Scientist: A histidine sits at the heart of this site, with the binder's second helix resting against it. The target is a bacterial DNA (cytosine-5-)-methyltransferase, and the design is a 70-residue minibinder.

Target sequence: MNNYSSRLKTHSRNLRKKSTPQEIKLWSRIKNRNFHNLKFRRQHIIDKYIVDFICLEKKIIIELDGSQHKREKDRKYDHERNNYLKNLGFIVLRFWNNEIDKNLNGVTLKIEEKI

Starting binder: DDEKELARILKGASPNLLRAADVYLRDVITGKPSLEEQEAFASAYENASKDDLKRFKQIQAFAKEIDDQQ

Modelled complex:
């Protein structure tokens, strides 16, 4: 309890100072029903998984990825996770952080294609 | 007050729920978690009691309300 009490206090202070720059950029385009009047949510929990962005109505999950250097167990975990989410009927779109930085409009067009 | 609301949700929480909450809130704050963090959350979720699962929903709603205010 004491260790978590200190961490929880830190978390409560930082919840309003959050997100990677790339998540902020994409979120600015899709928050508040700004994208085709669809409701997107961040860091949504589906069973044991936390997904970056989700539209429940259209069953679209969007994942941002910053690393090309993945261990074999990282790739196995990602594969199992993606298969689980696809078996629930979700379309899983994955974008590199540099795609967000360099071509955010292209990213939103690719998302639009799946609506 | 964010600290008081979070403390209210987690009052009397099991160690399992506290571990899961720690990982989840760090993910909300920092972005994509490491594999080790994802595994820790998954383990805590799979071992969660029915009450723990209800509190996870409350924690998610709490974070979402803060997110919506920004």
């Amino acid at each position: 309890m004491n260790n978590y009490s200190s961490r929880l206090k830190t978390h409560s202070r930082n919840l309003r100072k959050k997100s990677t720059p790339q998540e902020i950029k994409l979120w600015s385009r899709i928050k508040n029903r700004n994208f085709h009047n669809l409701k997107f949510r961040r860091q949504h929990i589906i069973d044991k998984y936390i997904v970056d962005f989700i539209c429940l109505e259209k069953k679209i999950i969007i994942e941002l990825d910053g690393s090309q250097h993945k261990r074999e167990k990282d790739r196995k975990y990602d594969h199992e996770r993606n298969n689980y989410l696809k078996n629930l009927g979700f379309i899983v779109l994955r974008f590199w952080n540099n795609e967000i930085d360099k071509n955010l409009n292209g990213v939103t067009l690719k998302i639009e294609e799946k609506i | 007050d964010d600290e008081k609301e979070l403390a209210r949700i987690l009052k009397g929480a099991s160690p399992n729920l506290l571990r899961a909450a720690d990982v989840y809130l760090r993910d909300v704050i920092t972005g994509k978690p490491s594999l080790e963090e994802q595994e820790a959350f998954a383990s805590a979720y799979e071992n969660a009691s029915k009450d723990d699962l209800k509190r996870f929903k409350q924690i998610q709603a709490f974070a979402k309300e803060i997110d919506d205010q920004q």

How do they meet?

Colleague: The structures and effects on binding all come from a model, with nothing measured at the bench. That histidine is the target's His11. Binder helices 1 and 2 cover the region around it, while helices 2, 3 and 4 meet the target's strands near Ile45. Helix 3 also reaches target Tyr77.

Scientist: Take L18V. In binder helix 2, Leu18 lies against target Met1 and Tyr4. What does valine do?

Colleague: It is predicted to weaken binding, and the mutant has no reliable pose. Valine is shorter and less suited to a helix, but there are no contacts to check that explanation against.

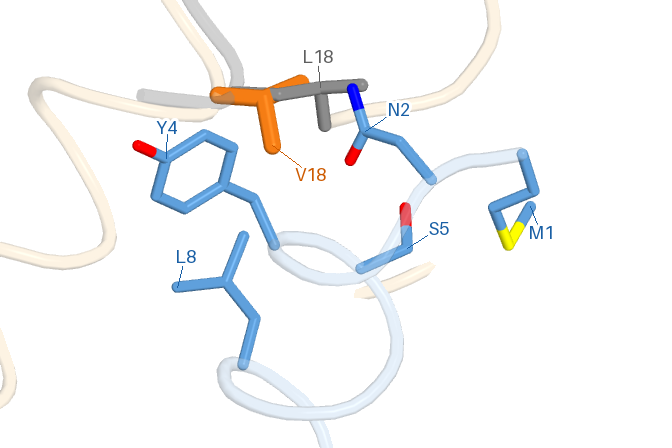
L18V, with the old side chain in gray, the new one in orange, and target Met1, Asn2, Tyr4, Ser5 and Leu8 in blue. Each close-up shows one of several predicted models, with close polar atoms joined by dashes; some don't hold up in repeat predictions, and the text doesn't count them.

Scientist: What about L35D? That helix 3 leucine touches target Lys73, Asp74 and Tyr77.

Colleague: The substitution is computed to be unfavorable, again without a dependable pose. Aspartate would plausibly give up nonpolar contact with the target's Tyr77 and repel its Asp74.

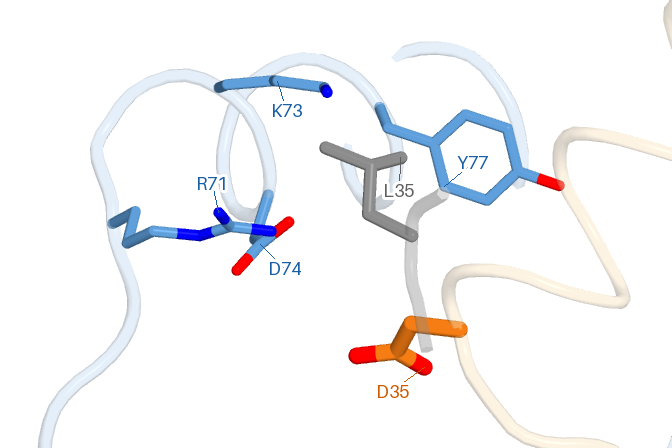
L35D beside target Arg71, Lys73, Asp74 and Tyr77.

Scientist: And R26Y, where the helix 2 arginine leans on target His11?

Colleague: Binding is predicted to weaken, so the starting design remains the current lead. The mutant's placement is too uncertain to show why.

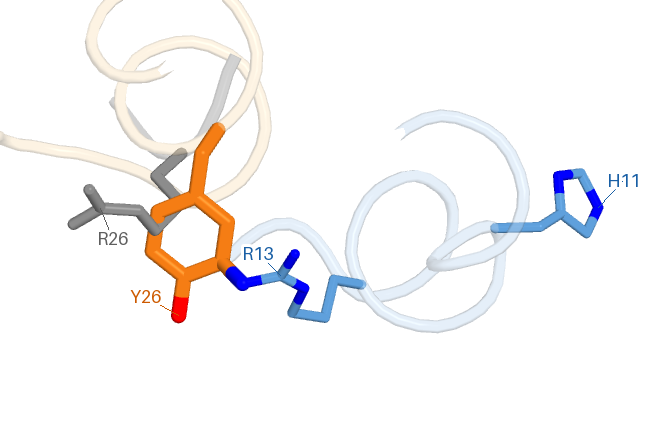
R26Y near target His11 and Arg13.

Scientist: In helix 4, binder Lys64 rests against target Arg41. How does K64N fare?

Colleague: It is predicted to strengthen binding greatly and becomes the current lead. Asn64 still touches target Arg41, but the binder shifts. Its Arg26 pairs with target Glu23, and its Leu18 and Asp27 reach target Asn2 and Leu8, while its Asp2 loses a salt bridge to target Arg16 and its Asp22 stops hydrogen bonding to target His11. Removing a positive charge near the target's Arg41 and Lys39 probably relieves repulsion.

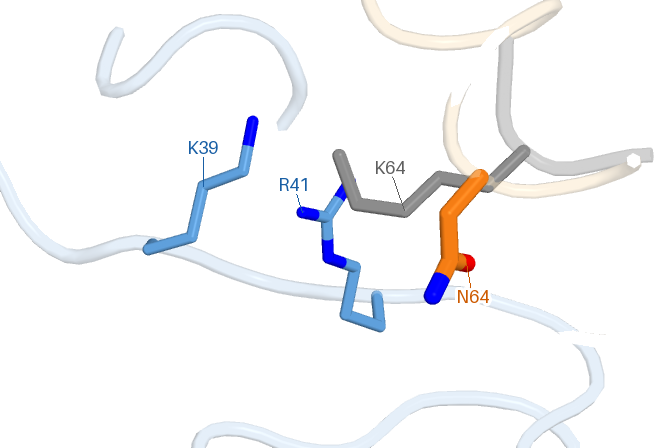
K64N with target Lys39 and Arg41.

Scientist: With Asn64 carried forward, consider Y45K. The helix 3 tyrosine lies across target Asp47 and Lys48.

Colleague: That is computed to be strongly unfavorable. The lysine touches target Asp47 and hydrogen bonds to its backbone, but loses target Lys48, and the binder's salt bridge to target Glu23 goes too. A ring likely suits the stem of that target lysine better than another positive charge does.

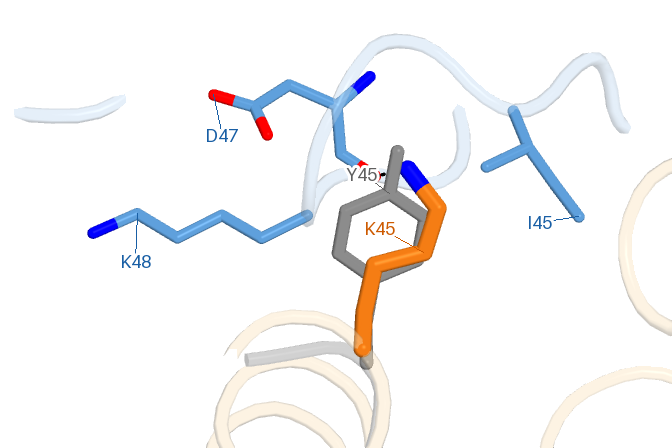
Y45K beside target Ile45, Asp47 and Lys48.

Scientist: How about R26K/D27K/F56L? Binder Arg26 contacts target Lys18 and Glu23, binder Asp27 hydrogen bonds with target Leu8 and Lys18, and Phe56, in binder helix 4, grazes target Ile45.

Colleague: Together they are predicted to weaken binding greatly. The pose moves, none of the new residues holds a lasting contact, and helix 1 loses packing against target Leu8 and Lys9. The blame can't be assigned to one substitution.

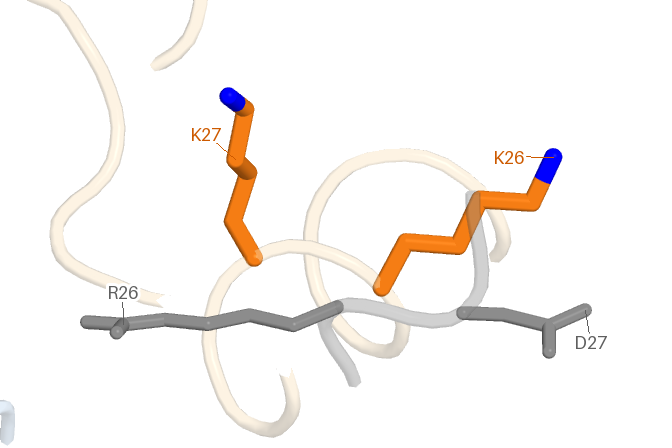
D27K and R26K, with the old binder laid onto the new pose and no target residue near enough to draw.

Scientist: Then A7E/E39K/Y45F. Ala7, in binder helix 1, touches target Lys9. In helix 3, Glu39 has no regular partner, and Tyr45 covers target Asp47 and Lys48.

Colleague: This mutant is computed to be very unfavorable. In a shifted pose, binder Glu7 loses its contact, although binder Lys39 reaches target Tyr77 and Phe45 covers target Ile45, Asp47 and Lys48. The ring keeps its packing, so the cause may lie elsewhere.

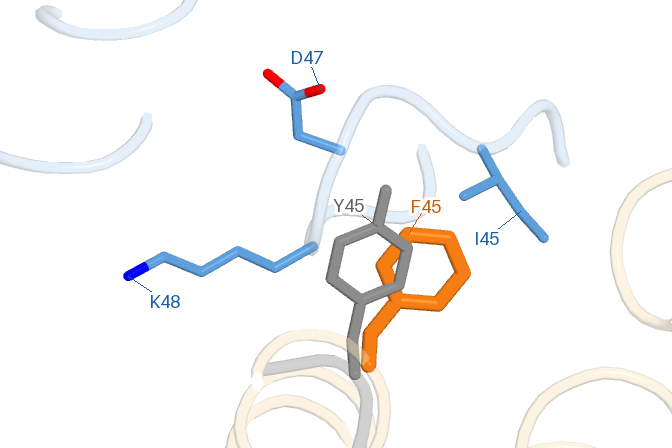
Y45F against target Ile45, Asp47 and Lys48.

Scientist: What does L18V do in the current lead, where the leucine touches target Asn2, Tyr4 and Ser5?

Colleague: Here it is predicted to weaken binding sharply. Valine retains only target Tyr4, and binder Arg26 and Asp27 lose contacts as well. Both valine mutants fit the idea that this position needs leucine's reach.

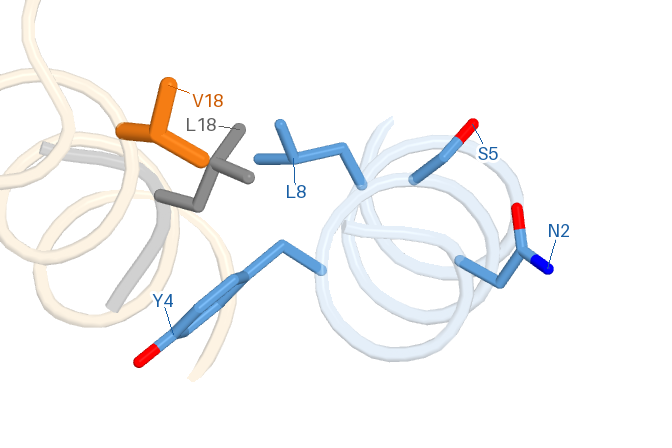
L18V with target Asn2, Tyr4, Ser5 and Leu8.

Scientist: Consider R19I/R26K/D27K, all in helix 2. Binder Arg19 hydrogen bonds to target Tyr4, while binder Arg26 and Asp27 between them hold target Leu8, Lys18 and Glu23.

Colleague: The combination is computed to be unfavorable. The binder repositions, with Ile19 against target Tyr4 and Lys26 just brushing target His11. Its Lys27 hydrogen bonds to target Gln43, touches Ile50 and pairs with Asp52. However, binder Lys32 loses its own bridge to that aspartate, so the new pairing may be only an exchange.

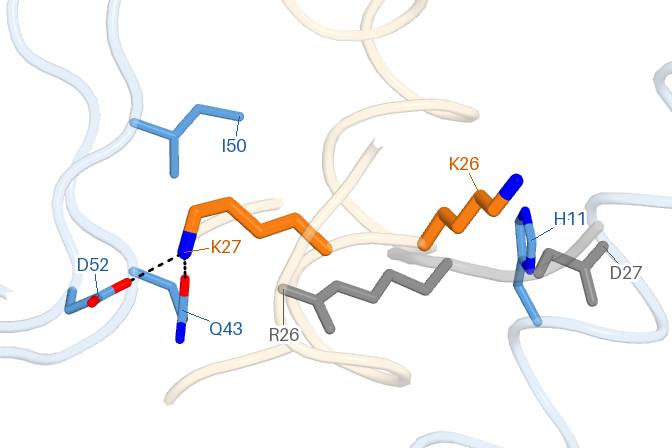
D27K and R26K near target His11, Gln43, Ile50 and Asp52, with the old binder laid onto the new pose.

Scientist: And L18M/T30E/Y45Q? Binder Leu18 sits by target Asn2, Tyr4 and Ser5, Thr30 ends helix 2 against target Lys18, and Tyr45 covers target Asp47 and Lys48.

Colleague: A large weakening of binding is predicted. Binder Met18 touches target Tyr4, Ser5 and Leu8, Glu30 hardly reaches target His11, and Gln45 has only a hydrogen bond to the backbone of target Asp47. Losing the ring may contribute, as with Y45K, but it isn't isolated here.

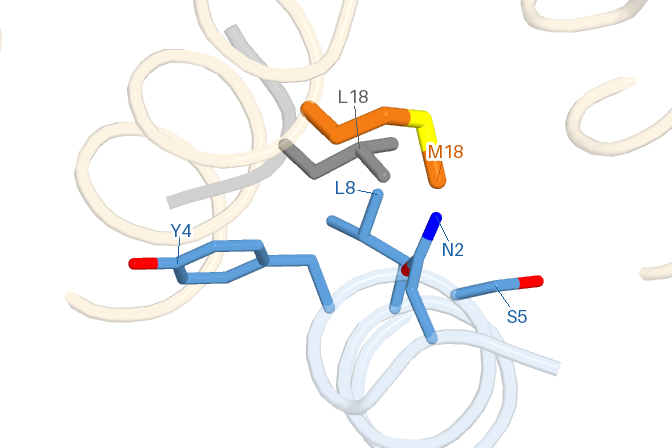
L18M among target Asn2, Tyr4, Ser5 and Leu8.

Scientist: What about D27K/P33L/F56L? Binder Asp27 bonds with target Leu8 and Lys18, Pro33 sits in a binder loop without a stable contact, and Phe56 grazes target Ile45.

Colleague: This set is predicted to strengthen binding and joins Asn64 in the current lead. The pose shifts, and binder Lys27 hydrogen bonds to target Gln43, lies against Ile50 and forms a salt bridge with Asp52. Binder Leu33 skims target Ile50, and Leu56 settles against target Ile45. Polar links to target Arg16 and His11 return, while the bridge to Glu23 goes. Lysine seems to suit its patch, but D27K also appears in unfavorable mutants, so the credit belongs to the combination.

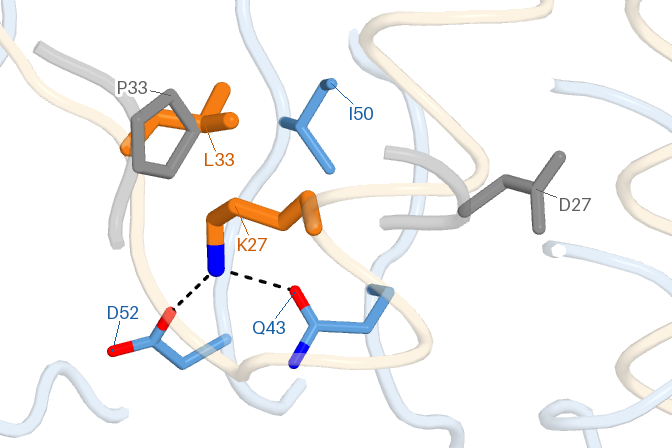
D27K and P33L near target Gln43, Ile50 and Asp52, with the old binder laid onto the new pose.

Scientist: From that lead, take D68Y. The helix 4 aspartate forms salt bridges with target Lys39 and Arg41.

Colleague: It is computed to be highly unfavorable, and no trustworthy pose emerges. Tyrosine can't replace those charge pairs, which suggests that this basic patch wants an acidic partner.

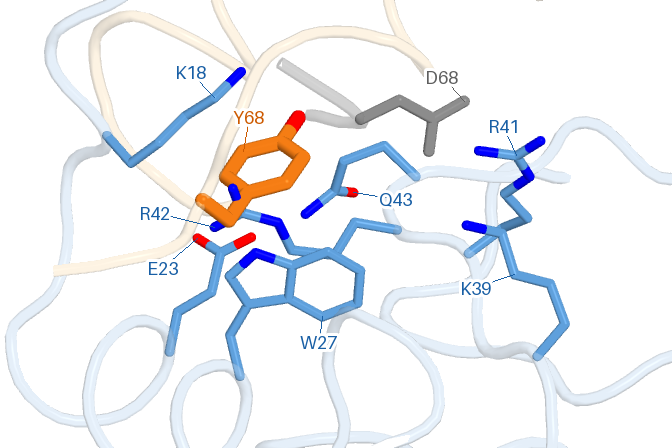
D68Y laid onto the earlier design's pose, near target residues including Trp27, Lys39, Arg41 and Arg42.

Scientist: And R26K alone? Binder Arg26 now rests on target His11, close to the like charge of target Arg7.

Colleague: Predicted binding is about the same, so the current lead stays. Lysine keeps the charge and only brushes target His11, suggesting that the arginine's packing adds little in this pose.

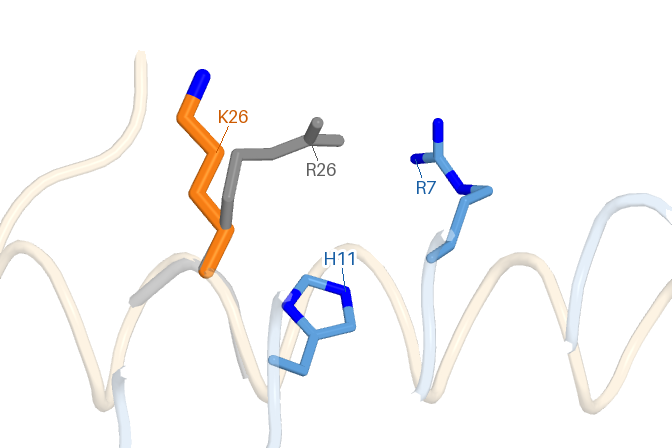
R26K beside target Arg7 and His11.

Scientist: In helix 3, binder Gln38 lies against target Tyr77 and hydrogen bonds to it. What does Q38R do?

Colleague: It is computed to be roughly neutral and isn't carried forward. Arginine keeps the packing and trades the hydrogen bond for a salt bridge with target Asp78, perhaps an even exchange.

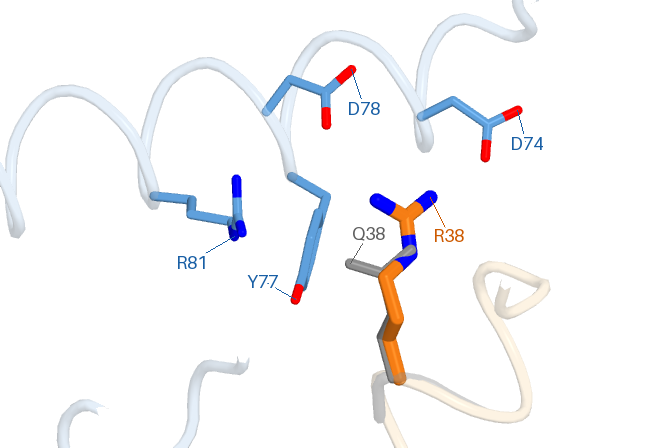
Q38R with target Asp74, Tyr77, Asp78 and Arg81.

Scientist: How does L6R/K27L/Q38F fare? Leu6, in binder helix 1, touches target Ser12 and Leu15. Binder Lys27 engages target Gln43, Ile50 and Asp52, and binder Gln38 holds target Tyr77.

Colleague: Binding is predicted to weaken greatly. Binder Arg6 keeps only target Ser12, Leu27 retains the packing without the polar bonds, and Phe38 leaves target Tyr77 for Ile50. Helix 1 also loses contacts with target Lys9 and Arg16. Any of these losses could contribute.

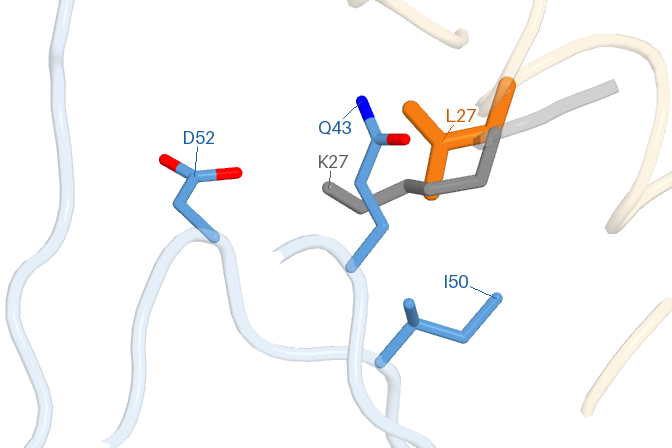
K27L against target Gln43, Ile50 and Asp52.

Scientist: Consider D22H/Y24I/N64W. In binder helix 2, Asp22 pairs with target Arg7 and hydrogen bonds to His11. Binder Tyr24 lies over target Gln43, Ile45 and Ile50, bonding to the glutamine's backbone, and binder Asn64 touches target Arg41.

Colleague: The mutant is computed to be unfavorable. Binder His22 keeps the hydrogen bond but loses the salt bridge, and Ile24 loses target Gln43. Binder Trp64 adds contact with target His44 and a hydrogen bond to the backbone of Arg42. The helix 2 losses may outweigh those additions, though their effects aren't separated.

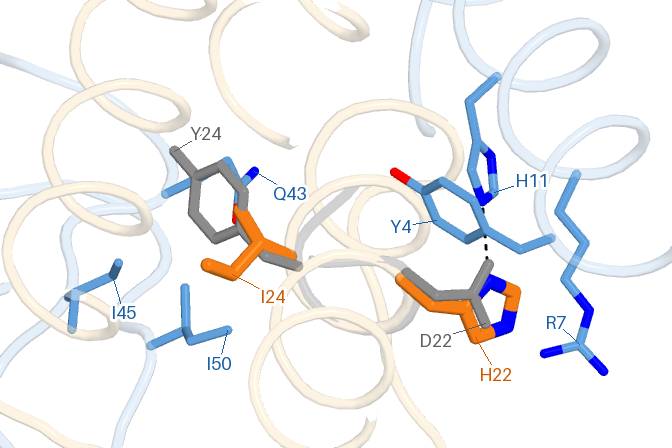
Y24I and D22H with target Tyr4, Arg7, His11, Gln43, Ile45 and Ile50.

Scientist: What about L56Q, where the helix 4 leucine meets target Ile45?

Colleague: Little change in binding is predicted, and the current lead keeps leucine. Glutamine scarcely reaches target Ile45 and the binder's backbone bonds to target Ser19 disappear, but binder Tyr45 gains a hydrogen bond to target Asp47. Close packing at position 56 appears dispensable.

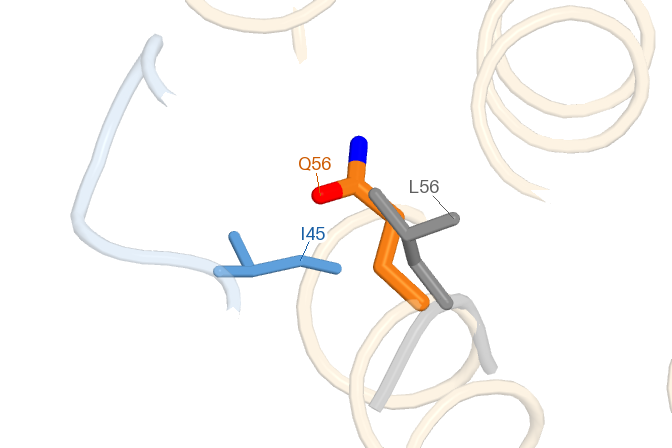
L56Q beside target Ile45.

Scientist: And Y24D/R26H/Q69H? Binder Tyr24 covers target Gln43, Ile45 and Ile50, binder Arg26 touches target His11, and Gln69 in helix 4 hydrogen bonds to target Arg16.

Colleague: These are computed to be strongly unfavorable. The pose changes, binder Asp24 and His69 have no lasting contacts, and His26 moves to target Ser12 and Leu15. Replacing a ring with a small charged group beside the target's isoleucines is a likely cost, though the other substitutions may share the blame.

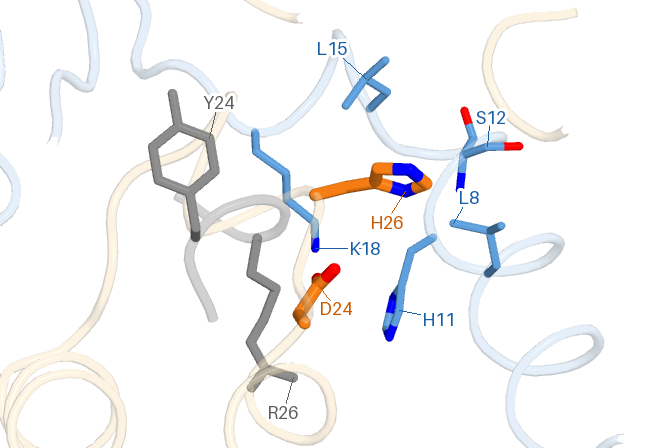
R26H and Y24D with target Leu8, His11, Ser12, Leu15 and Lys18, the old binder laid onto the new pose.

Scientist: Which design ranks highest overall?

Colleague: The one carrying D27K/P33L/F56L/K64N. Together these are predicted to strengthen binding greatly over the start, and the interface is modelled with confidence.

Its sequence is: DDEKELARILKGASPNLLRAADVYLRKVITGKLSLEEQEAFASAYENASKDDLKRLKQIQAFANEIDDQQ

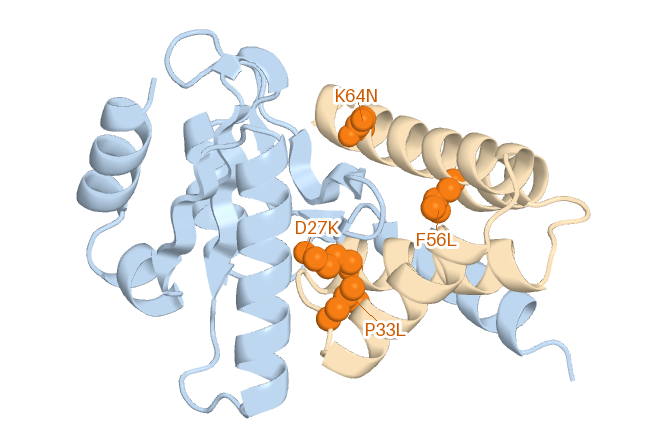
The whole final complex, with the target in pale blue, the binder in pale orange, and side chains that differ from the start as orange spheres.

Scientist: So what does this target want from a binder?

Colleague: Beside target Lys39 and Arg41, the predictions favor neutral asparagine over lysine at binder position 64, and an aspartate at 68. They also favor leucine at 18 against target Tyr4, leucine at 35 against target Tyr77, and tyrosine at 45 across target Asp47 and Lys48. Single substitutions support each of these.

Less certainly, because the evidence comes from combinations, they favor binder Tyr24 over the target's isoleucines, binder Asp22 by target Arg7 and His11, and binder Lys27 reaching target Gln43 and Asp52. There is room for lysine at binder position 26, arginine at 38 or glutamine at 56. The predictions argue against shortening the binder's Leu18, putting tyrosine at 26 or 68, or replacing the packing side chains at 35 and 45 with charged ones.